The target was a phosphoesterase from Bacteroidota.

Target sequence: MKKIGLLSDTHNWWDEKFAKYFSDCDEIWHAGDIGSMELALKFEALGKPFRAVYGNIDDSRVRAAYPETLRFTLEGVDVFMIHIGGSPGRYERKVQSILLMNPPKLFITGHSHILKVIFDKKINGLFINPGAAGKYGIHKVRTLLKFNLSEGNISDLDVIELHDES

Starting minibinder sequence: MKLKFEKVISDNGVEAVEILIYDENGKKYKNIDFYVQIKDADEEPELSDEELYKTLKESLQILGAKVSEEEFEKAFKELLQ

Co-folded model of the target and the binder:
Amino acid sequence: MKKIGLLSDTHNWWDEKFAKYFSDCDEIWHAGDIGSMELALKFEALGKPFRAVYGNIDDSRVRAAYPETLRFTLEGVDVFMIHIGGSPGRYERKVQSILLMNPPKLFITGHSHILKVIFDKKINGLFINPGAAGKYGIHKVRTLLKFNLSEGNISDLDVIELHDES
Amino acid sequence: MKLKFEKVISDNGVEAVEILIYDENGKKYKNIDFYVQIKDADEEPELSDEELYKTLKESLQILGAKVSEEEFEKAFKELLQ
Repeated sequence: MKKIGLLSDTHNWWDEKFAKYFSDCDEIWHAGDIGSMELALKFEALGKPFRAVYGNIDDSRVRAAYPETLRFTLEGVDVFMIHIGGSPGRYERKVQSILLMNPPKLFITGHSHILKVIFDKKINGLFINPGAAGKYGIHKVRTLLKFNLSEGNISDLDVIELHDES
Repeated sequence: MKLKFEKVISDNGVEAVEILIYDENGKKYKNIDFYVQIKDADEEPELSDEELYKTLKESLQILGAKVSEEEFEKAFKELLQ
């Protein structure tokens, strides 16, 4: 079993709560729009496998260090991650043939900053957008996701909302 | 826990089932909006009732939700009405 911490769209905003909430995770995954190589290095320094894709706001240093897409299998779960992939019913054209011919069990995107968890029967797989973990406006809820992978299954999906303390 | 399934229209006009889970205090369990997409707007065919039943059961396992069989059956029957 592997416990995964998933986030996206940090936009160069680091929160010590990222390290806190992901401390029990085996890997950390970032679905793009990291914001800077300096922020990416903060994730790398946590000493856990860090899987990331670049997003549309990421500069040449980040784009040189991380790919546009990742496809991998972990604990028997086939994972595809890309920052701009669309969503069920309106997947981006560049991923449509991949999803049709070689569907993943877990398809992860970012970009929209909208938390979405959708089982898509057409690909027989789970679509996730973890929302945005970075600071964007004073009323926006920031989110992190955690879930387990084991024996080809995804389980115990949980959302962590990062609120301003009152 | 209390379970409800609601048929909804997704962002792009396709039909989906939203899975709503509330704890004993009436608060949303895990604060997740979880959907099962069942039909494209202009396409072919919806999940059969049996396929939908199995998919919703699997989705509850993904959520780690411990819902009684009685609650599941009640929610599923209400969805089909």

All structures and outcomes described here are computed predictions that have not been verified by measurement.

In the first step, where F34S and I62V were made together, the binder's predicted affinity slipped. F34, on the binder's third strand, had rested against target V117 and L126; serine traded these contacts for a hydrogen bond to the V117 backbone. On the binder's helix, V62 retained target L126 but no longer reached I154. Both swaps probably sacrificed hydrophobic burial, and the starting design remained the parent, the best design so far.

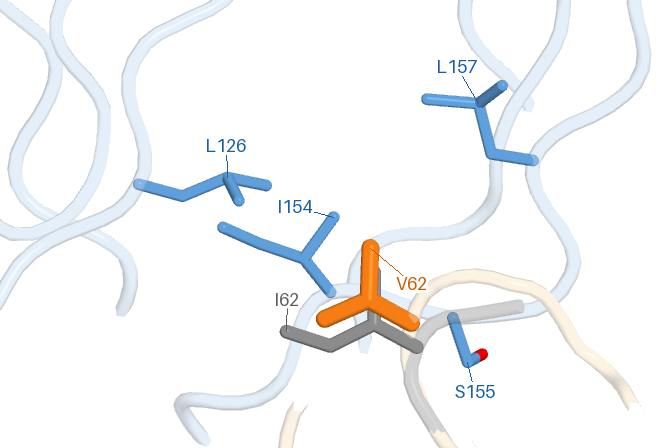
I62V beside target L126, I154 and L157, with the old side chain in gray, the new one in orange and target residues in blue. The close-ups each come from a single predicted structure, whose polar contacts are dashed; the description keeps to bonds found in a majority of the models.

The F34I and Y35L variant was predicted to bind the target worse. I34 still met target V117 but fell short of L126, whereas L35 kept the tyrosine's contact with target I118 and its backbone hydrogen bonds to V117 and F119. Binder Q37 also gained contact with target D120. The shorter reach at position 34 was the likelier cause, although it was not tested alone.

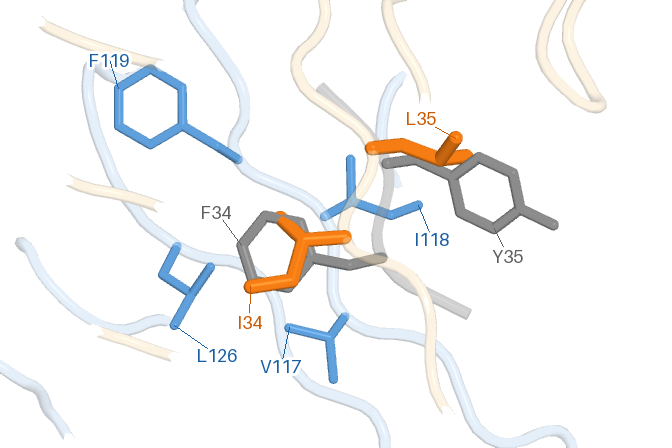
F34I and Y35L with target V117, I118, F119 and L126.

L47M in the binder was expected to raise affinity for the target, and it was carried forward. This loop residue lay against target K121 both before and after the swap. Flexible methionine may have fitted better along the lysine's hydrocarbon stem, but the contacts themselves did not explain the gain.

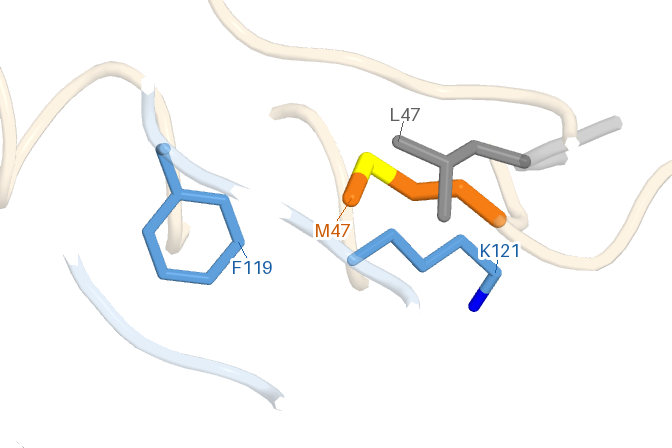
L47M with target F119 and K121.

With S10M and I21P, the modelled complex seemed more tightly bound, and both swaps joined L47M in the parent. S10, on the binder's first strand, had made no lasting contact with the target, while the longer, nonpolar methionine reached target I118. Position 21, on the second strand, had no steady partner in either form. The added hydrophobic contact was a plausible explanation, but its effect could not be separated from that of the proline.

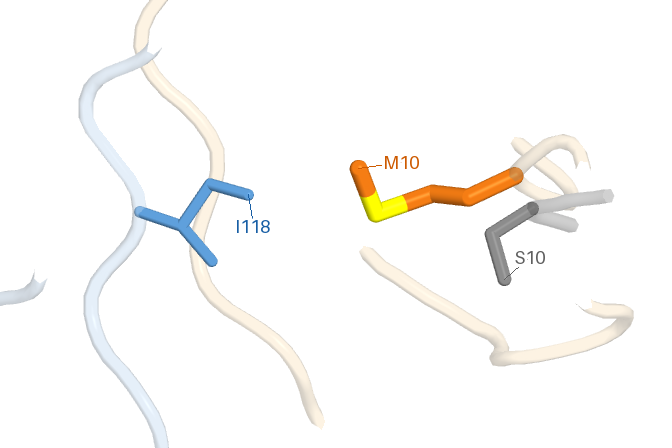
S10M with target I118.

Where M47Y and I62L were introduced, computed affinity fell. In the parent, M47 touched target F119 as well as K121, and I62 sat among target L126, I154 and L157. Tyrosine lost F119 and leucine lost L126, suggesting that shape mattered beyond hydrophobicity alone. Backbone hydrogen bonding also shifted, appearing between binder D33 and target V117 and disappearing between binder Q61 and target D156.

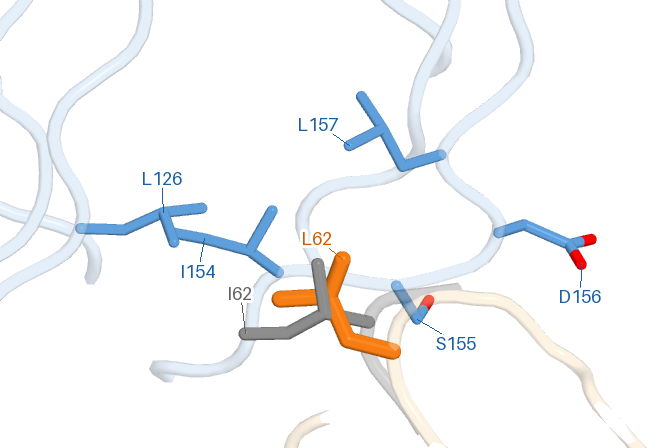
I62L with target L126, I154, D156 and L157.

The D33K and L63N variant bound far worse, according to the prediction. Before and after, binder loop position 33 only grazed target V117, and helix position 63 only grazed target D156 and L157. Their neighbours I32 and I62, however, both lost contact with target L157. Reversing a charge or making a helix residue polar may have disturbed how the binder presented those side chains.

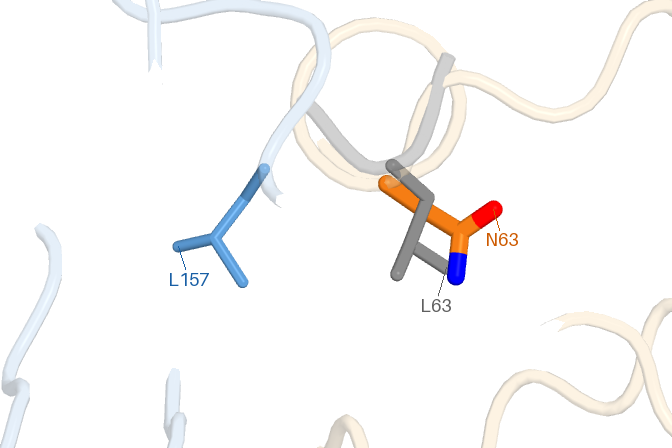
L63N with target L157.

I32S and Q37V in the binder were expected to lower affinity sharply. Loop residue I32 had covered target V117, L157, D158 and V159, a largely nonpolar surface that the small, polar serine scarcely reached. On the third strand, V37 kept the backbone hydrogen bonding to target F119 but lost the glutamine's contact with D120. Binder I62 also parted from target L157. Uncovering the nonpolar surface probably contributed, though neither swap was isolated.

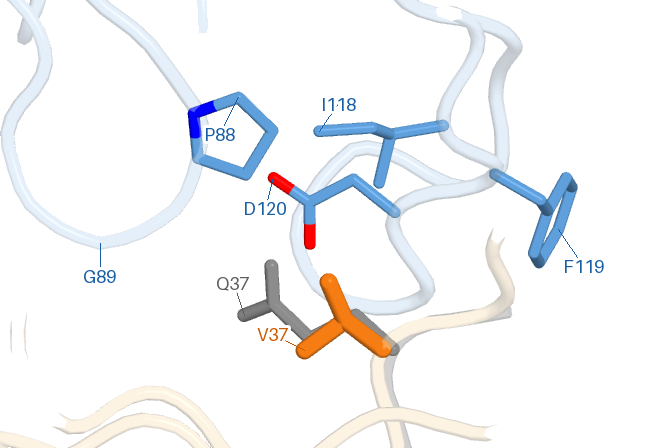
Q37V with target P88, I118, F119 and D120.

With the loop swaps K30M and P45E, the predicted complex seemed more loosely bound. K30 had formed a salt bridge with target D158 and a hydrogen bond to the L157 backbone, neither of which a methionine side chain could supply. Position 45 stayed at the fringe of target K121. Binder I32 gained target L115, but I32 and I62 lost target L157, and M10 lost target I118. Removal of the lysine's polar contacts offered a reasonable, if unproven, explanation.

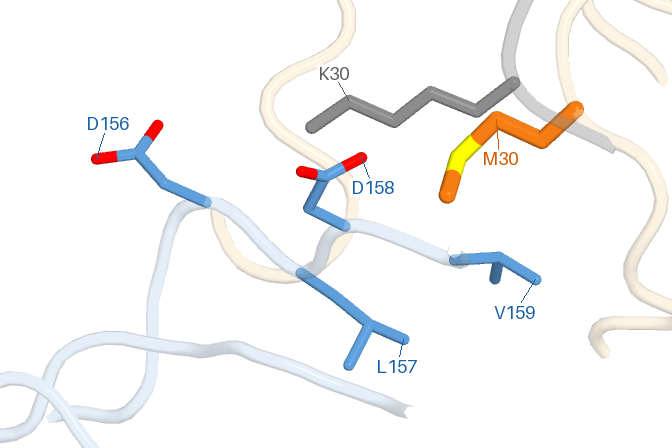
K30M with target D156, L157, D158 and V159.

Where I38Q and I62W were made, predicted affinity dropped steeply. Position 38, on the binder's third strand, merely brushed target K121 in either form. W62 retained the backbone hydrogen bonds to target D156 and L157, but its side chain now reached F119 and no longer leaned on L157. The large indole ring may have fitted poorly in a space that suited isoleucine.

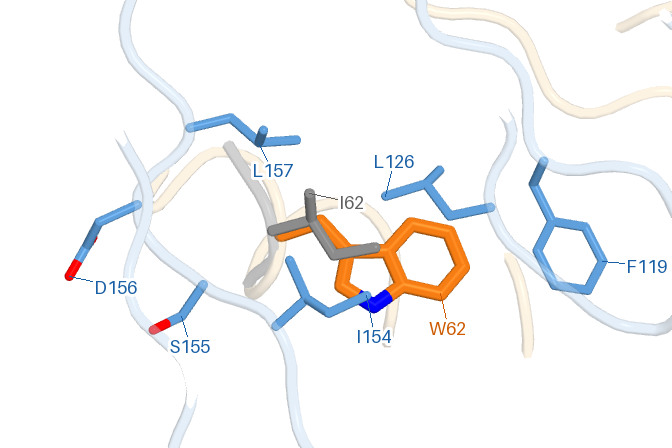
I62W with target F119, L126, I154 and L157.

The variant carrying I62W alone was also predicted to bind far worse. The tryptophan again exchanged target L157 for F119 while keeping L126 and I154, so this swap was sufficient for a large loss without I38Q. Taken with the valine and leucine variants, each of which carried a second swap, the result suggested that the site favored both the size and the branching of isoleucine.

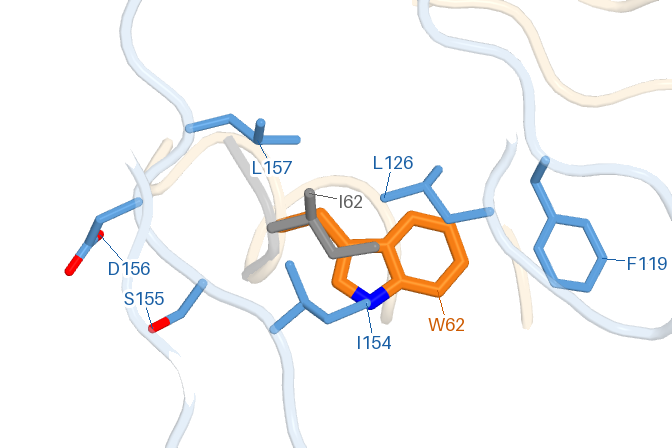
I62W as a single swap, with target F119, L126, I154 and L157.

D33L and E44M in the binder were expected to reduce affinity greatly. E44 had hardly met target K122, whereas M44 lay along both K121 and K122; L33, like the aspartate, remained marginal to target V117. These contacts did not account for the loss. Both swaps removed a negative charge from a binder loop, which may have mattered near the target's lysines or for the conformation of the loops themselves.

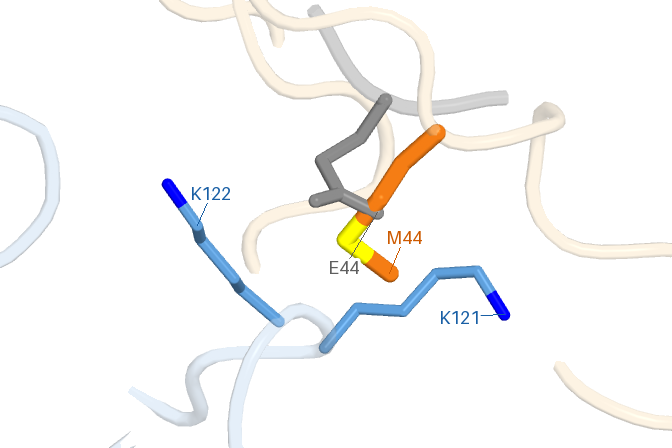
E44M with target K121 and K122.

With Y35L and Y53K, the modelled complex seemed about as tightly bound, and the parent was retained. L35 preserved the backbone pairing with target V117 and F119 and the contact with I118, although binder M10 lost its own contact with I118. Helix position 53 had no stable target contact before or after. Position 35 thus appeared to work largely through its backbone, which strengthened the suspicion that F34I had caused the loss in the second step.

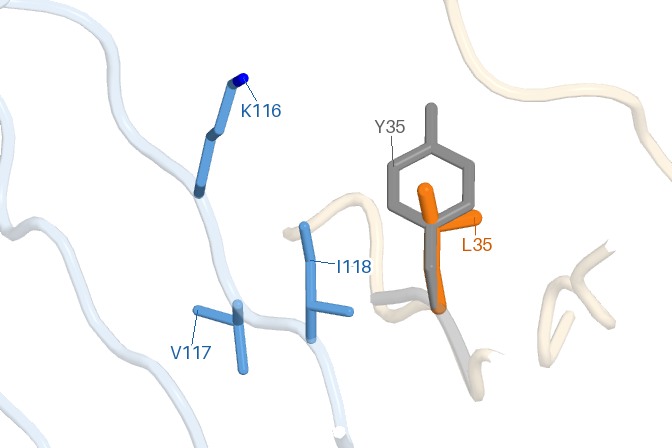
Y35L with target K116, V117 and I118.

Where V36W and I38W were placed on the binder's third strand, computed affinity fell a long way. W36 kept the valine's contact with target F119 and added K121, while position 38 still only skimmed K121. Elsewhere, binder M10, M47 and I62 lost target I118, F119 and I154, respectively. The bulky rings probably crowded the interface and displaced side chains that had already fitted well.

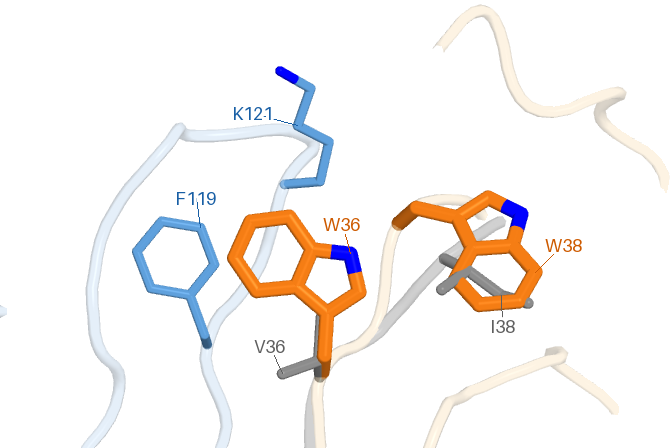
V36W and I38W with target F119 and K121.

The Q37Y and E46R variant was predicted to bind better and became the parent. Q37 had touched target D120; the tyrosine instead settled against target P88 and I118, and its backbone hydrogen bonds extended to K121 as well as F119. Binder M10 and Y35 both gave up contact with I118, and loop position 46 remained peripheral to K121. An aromatic ring on nonpolar side chains, with longer strand pairing, could explain the gain, although a contribution from R46 was not excluded.

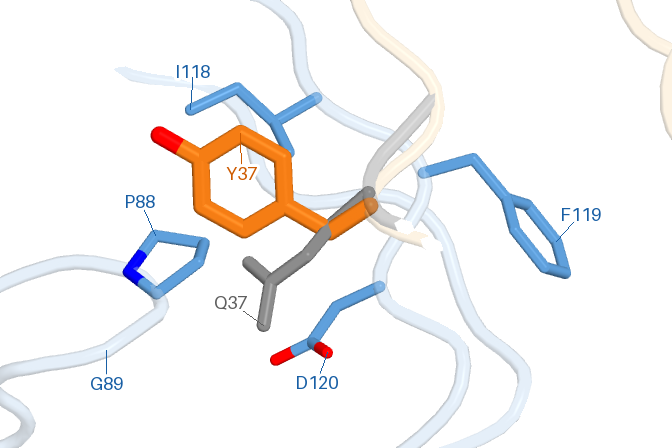
Q37Y with target P88, I118, F119 and D120.

F34W and L63K in the binder were expected to weaken binding severely. In the parent, F34 lay against target V117 and L126, and L63 was at the edge of target D156 and L157. The variant could not be placed reliably on the target, so its contacts could not be interpreted. An oversized ring at position 34 and a charge at position 63 were both possible causes.

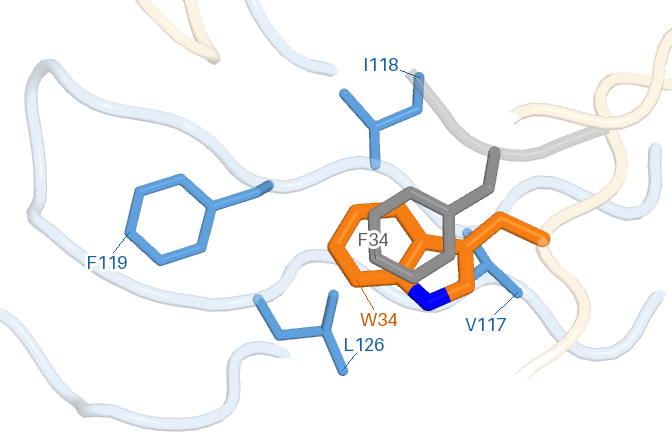
F34W with target V117, I118, F119 and L126.

With D33E and Y37F, the predicted complex seemed less tightly bound, and neither swap was kept. F37 reproduced the tyrosine's contacts with target P88 and I118 and its backbone pairing, E33 still made only glancing contact with target V117, and binder E51 gained a salt bridge to target K121. Nothing in these contacts explained the decline, which could have arisen from the missing hydroxyl or the longer acidic side chain.

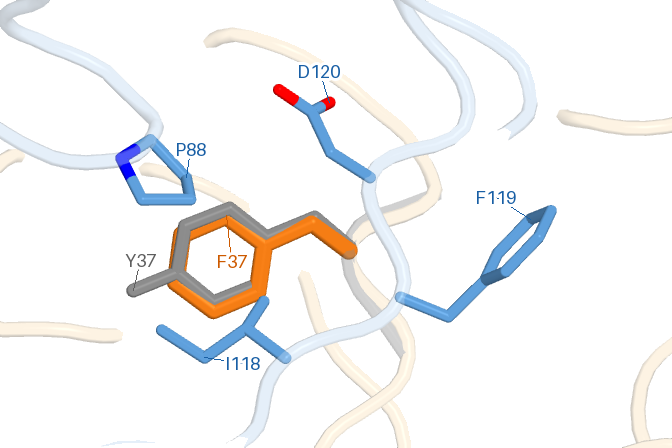
Y37F with target P88, I118, F119 and D120.

The best design overall carried S10M, I21P, Q37Y, E46R and L47M. It was predicted to bind far better than the starting design, and its interface was modelled with confidence.

Final sequence: MKLKFEKVIMDNGVEAVEILPYDENGKKYKNIDFYVYIKDADEEPRMSDEELYKTLKESLQILGAKVSEEEFEKAFKELLQ

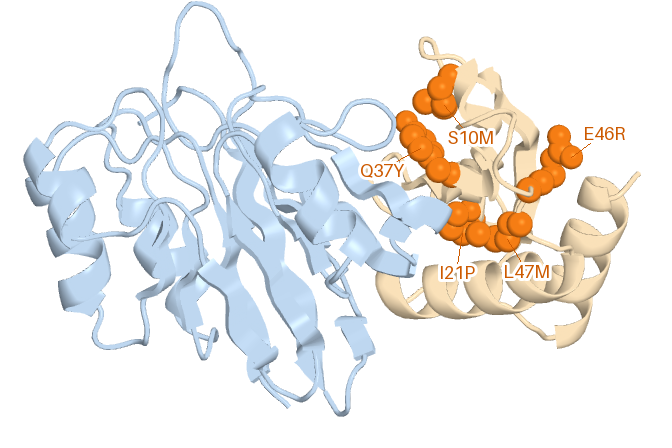
The whole final complex, with the target in pale blue, the binder in pale orange and the side chains that differ from the start as orange spheres.

Taken together, the predictions favored a binder that paired with the target's exposed backbone: binder positions 35 and 37 with target V117, F119 and K121, and binder positions 61 and 62 with target D156 and L157. Around these hydrogen bonds they favored closely fitted nonpolar side chains, namely I32 on target V117, L157 and V159, F34 on target V117 and L126, a compact V36 on target F119, and I62 among target L126, I154 and L157. Methionine was preferred at binder position 47, beside target F119 and K121, and was the only gain shown by a lone swap. Tyrosine appeared best at position 37, against target P88 and I118, while position 35 tolerated leucine. At the rim, the best design kept polar contacts from binder K30, N31 and D40 to the target's L157 backbone, E161 and K122, respectively.

The predictions argued most clearly against tryptophan at binder position 62. With the caution owed to paired swaps, they also disfavored tryptophan at 34, 36 or 38, smaller side chains at 32, 34 or 62, and loss of the lysine at 30. Every variant that replaced binder D33 or L63 also fared worse, so the predictions favored leaving both in place despite their slight contact with the target.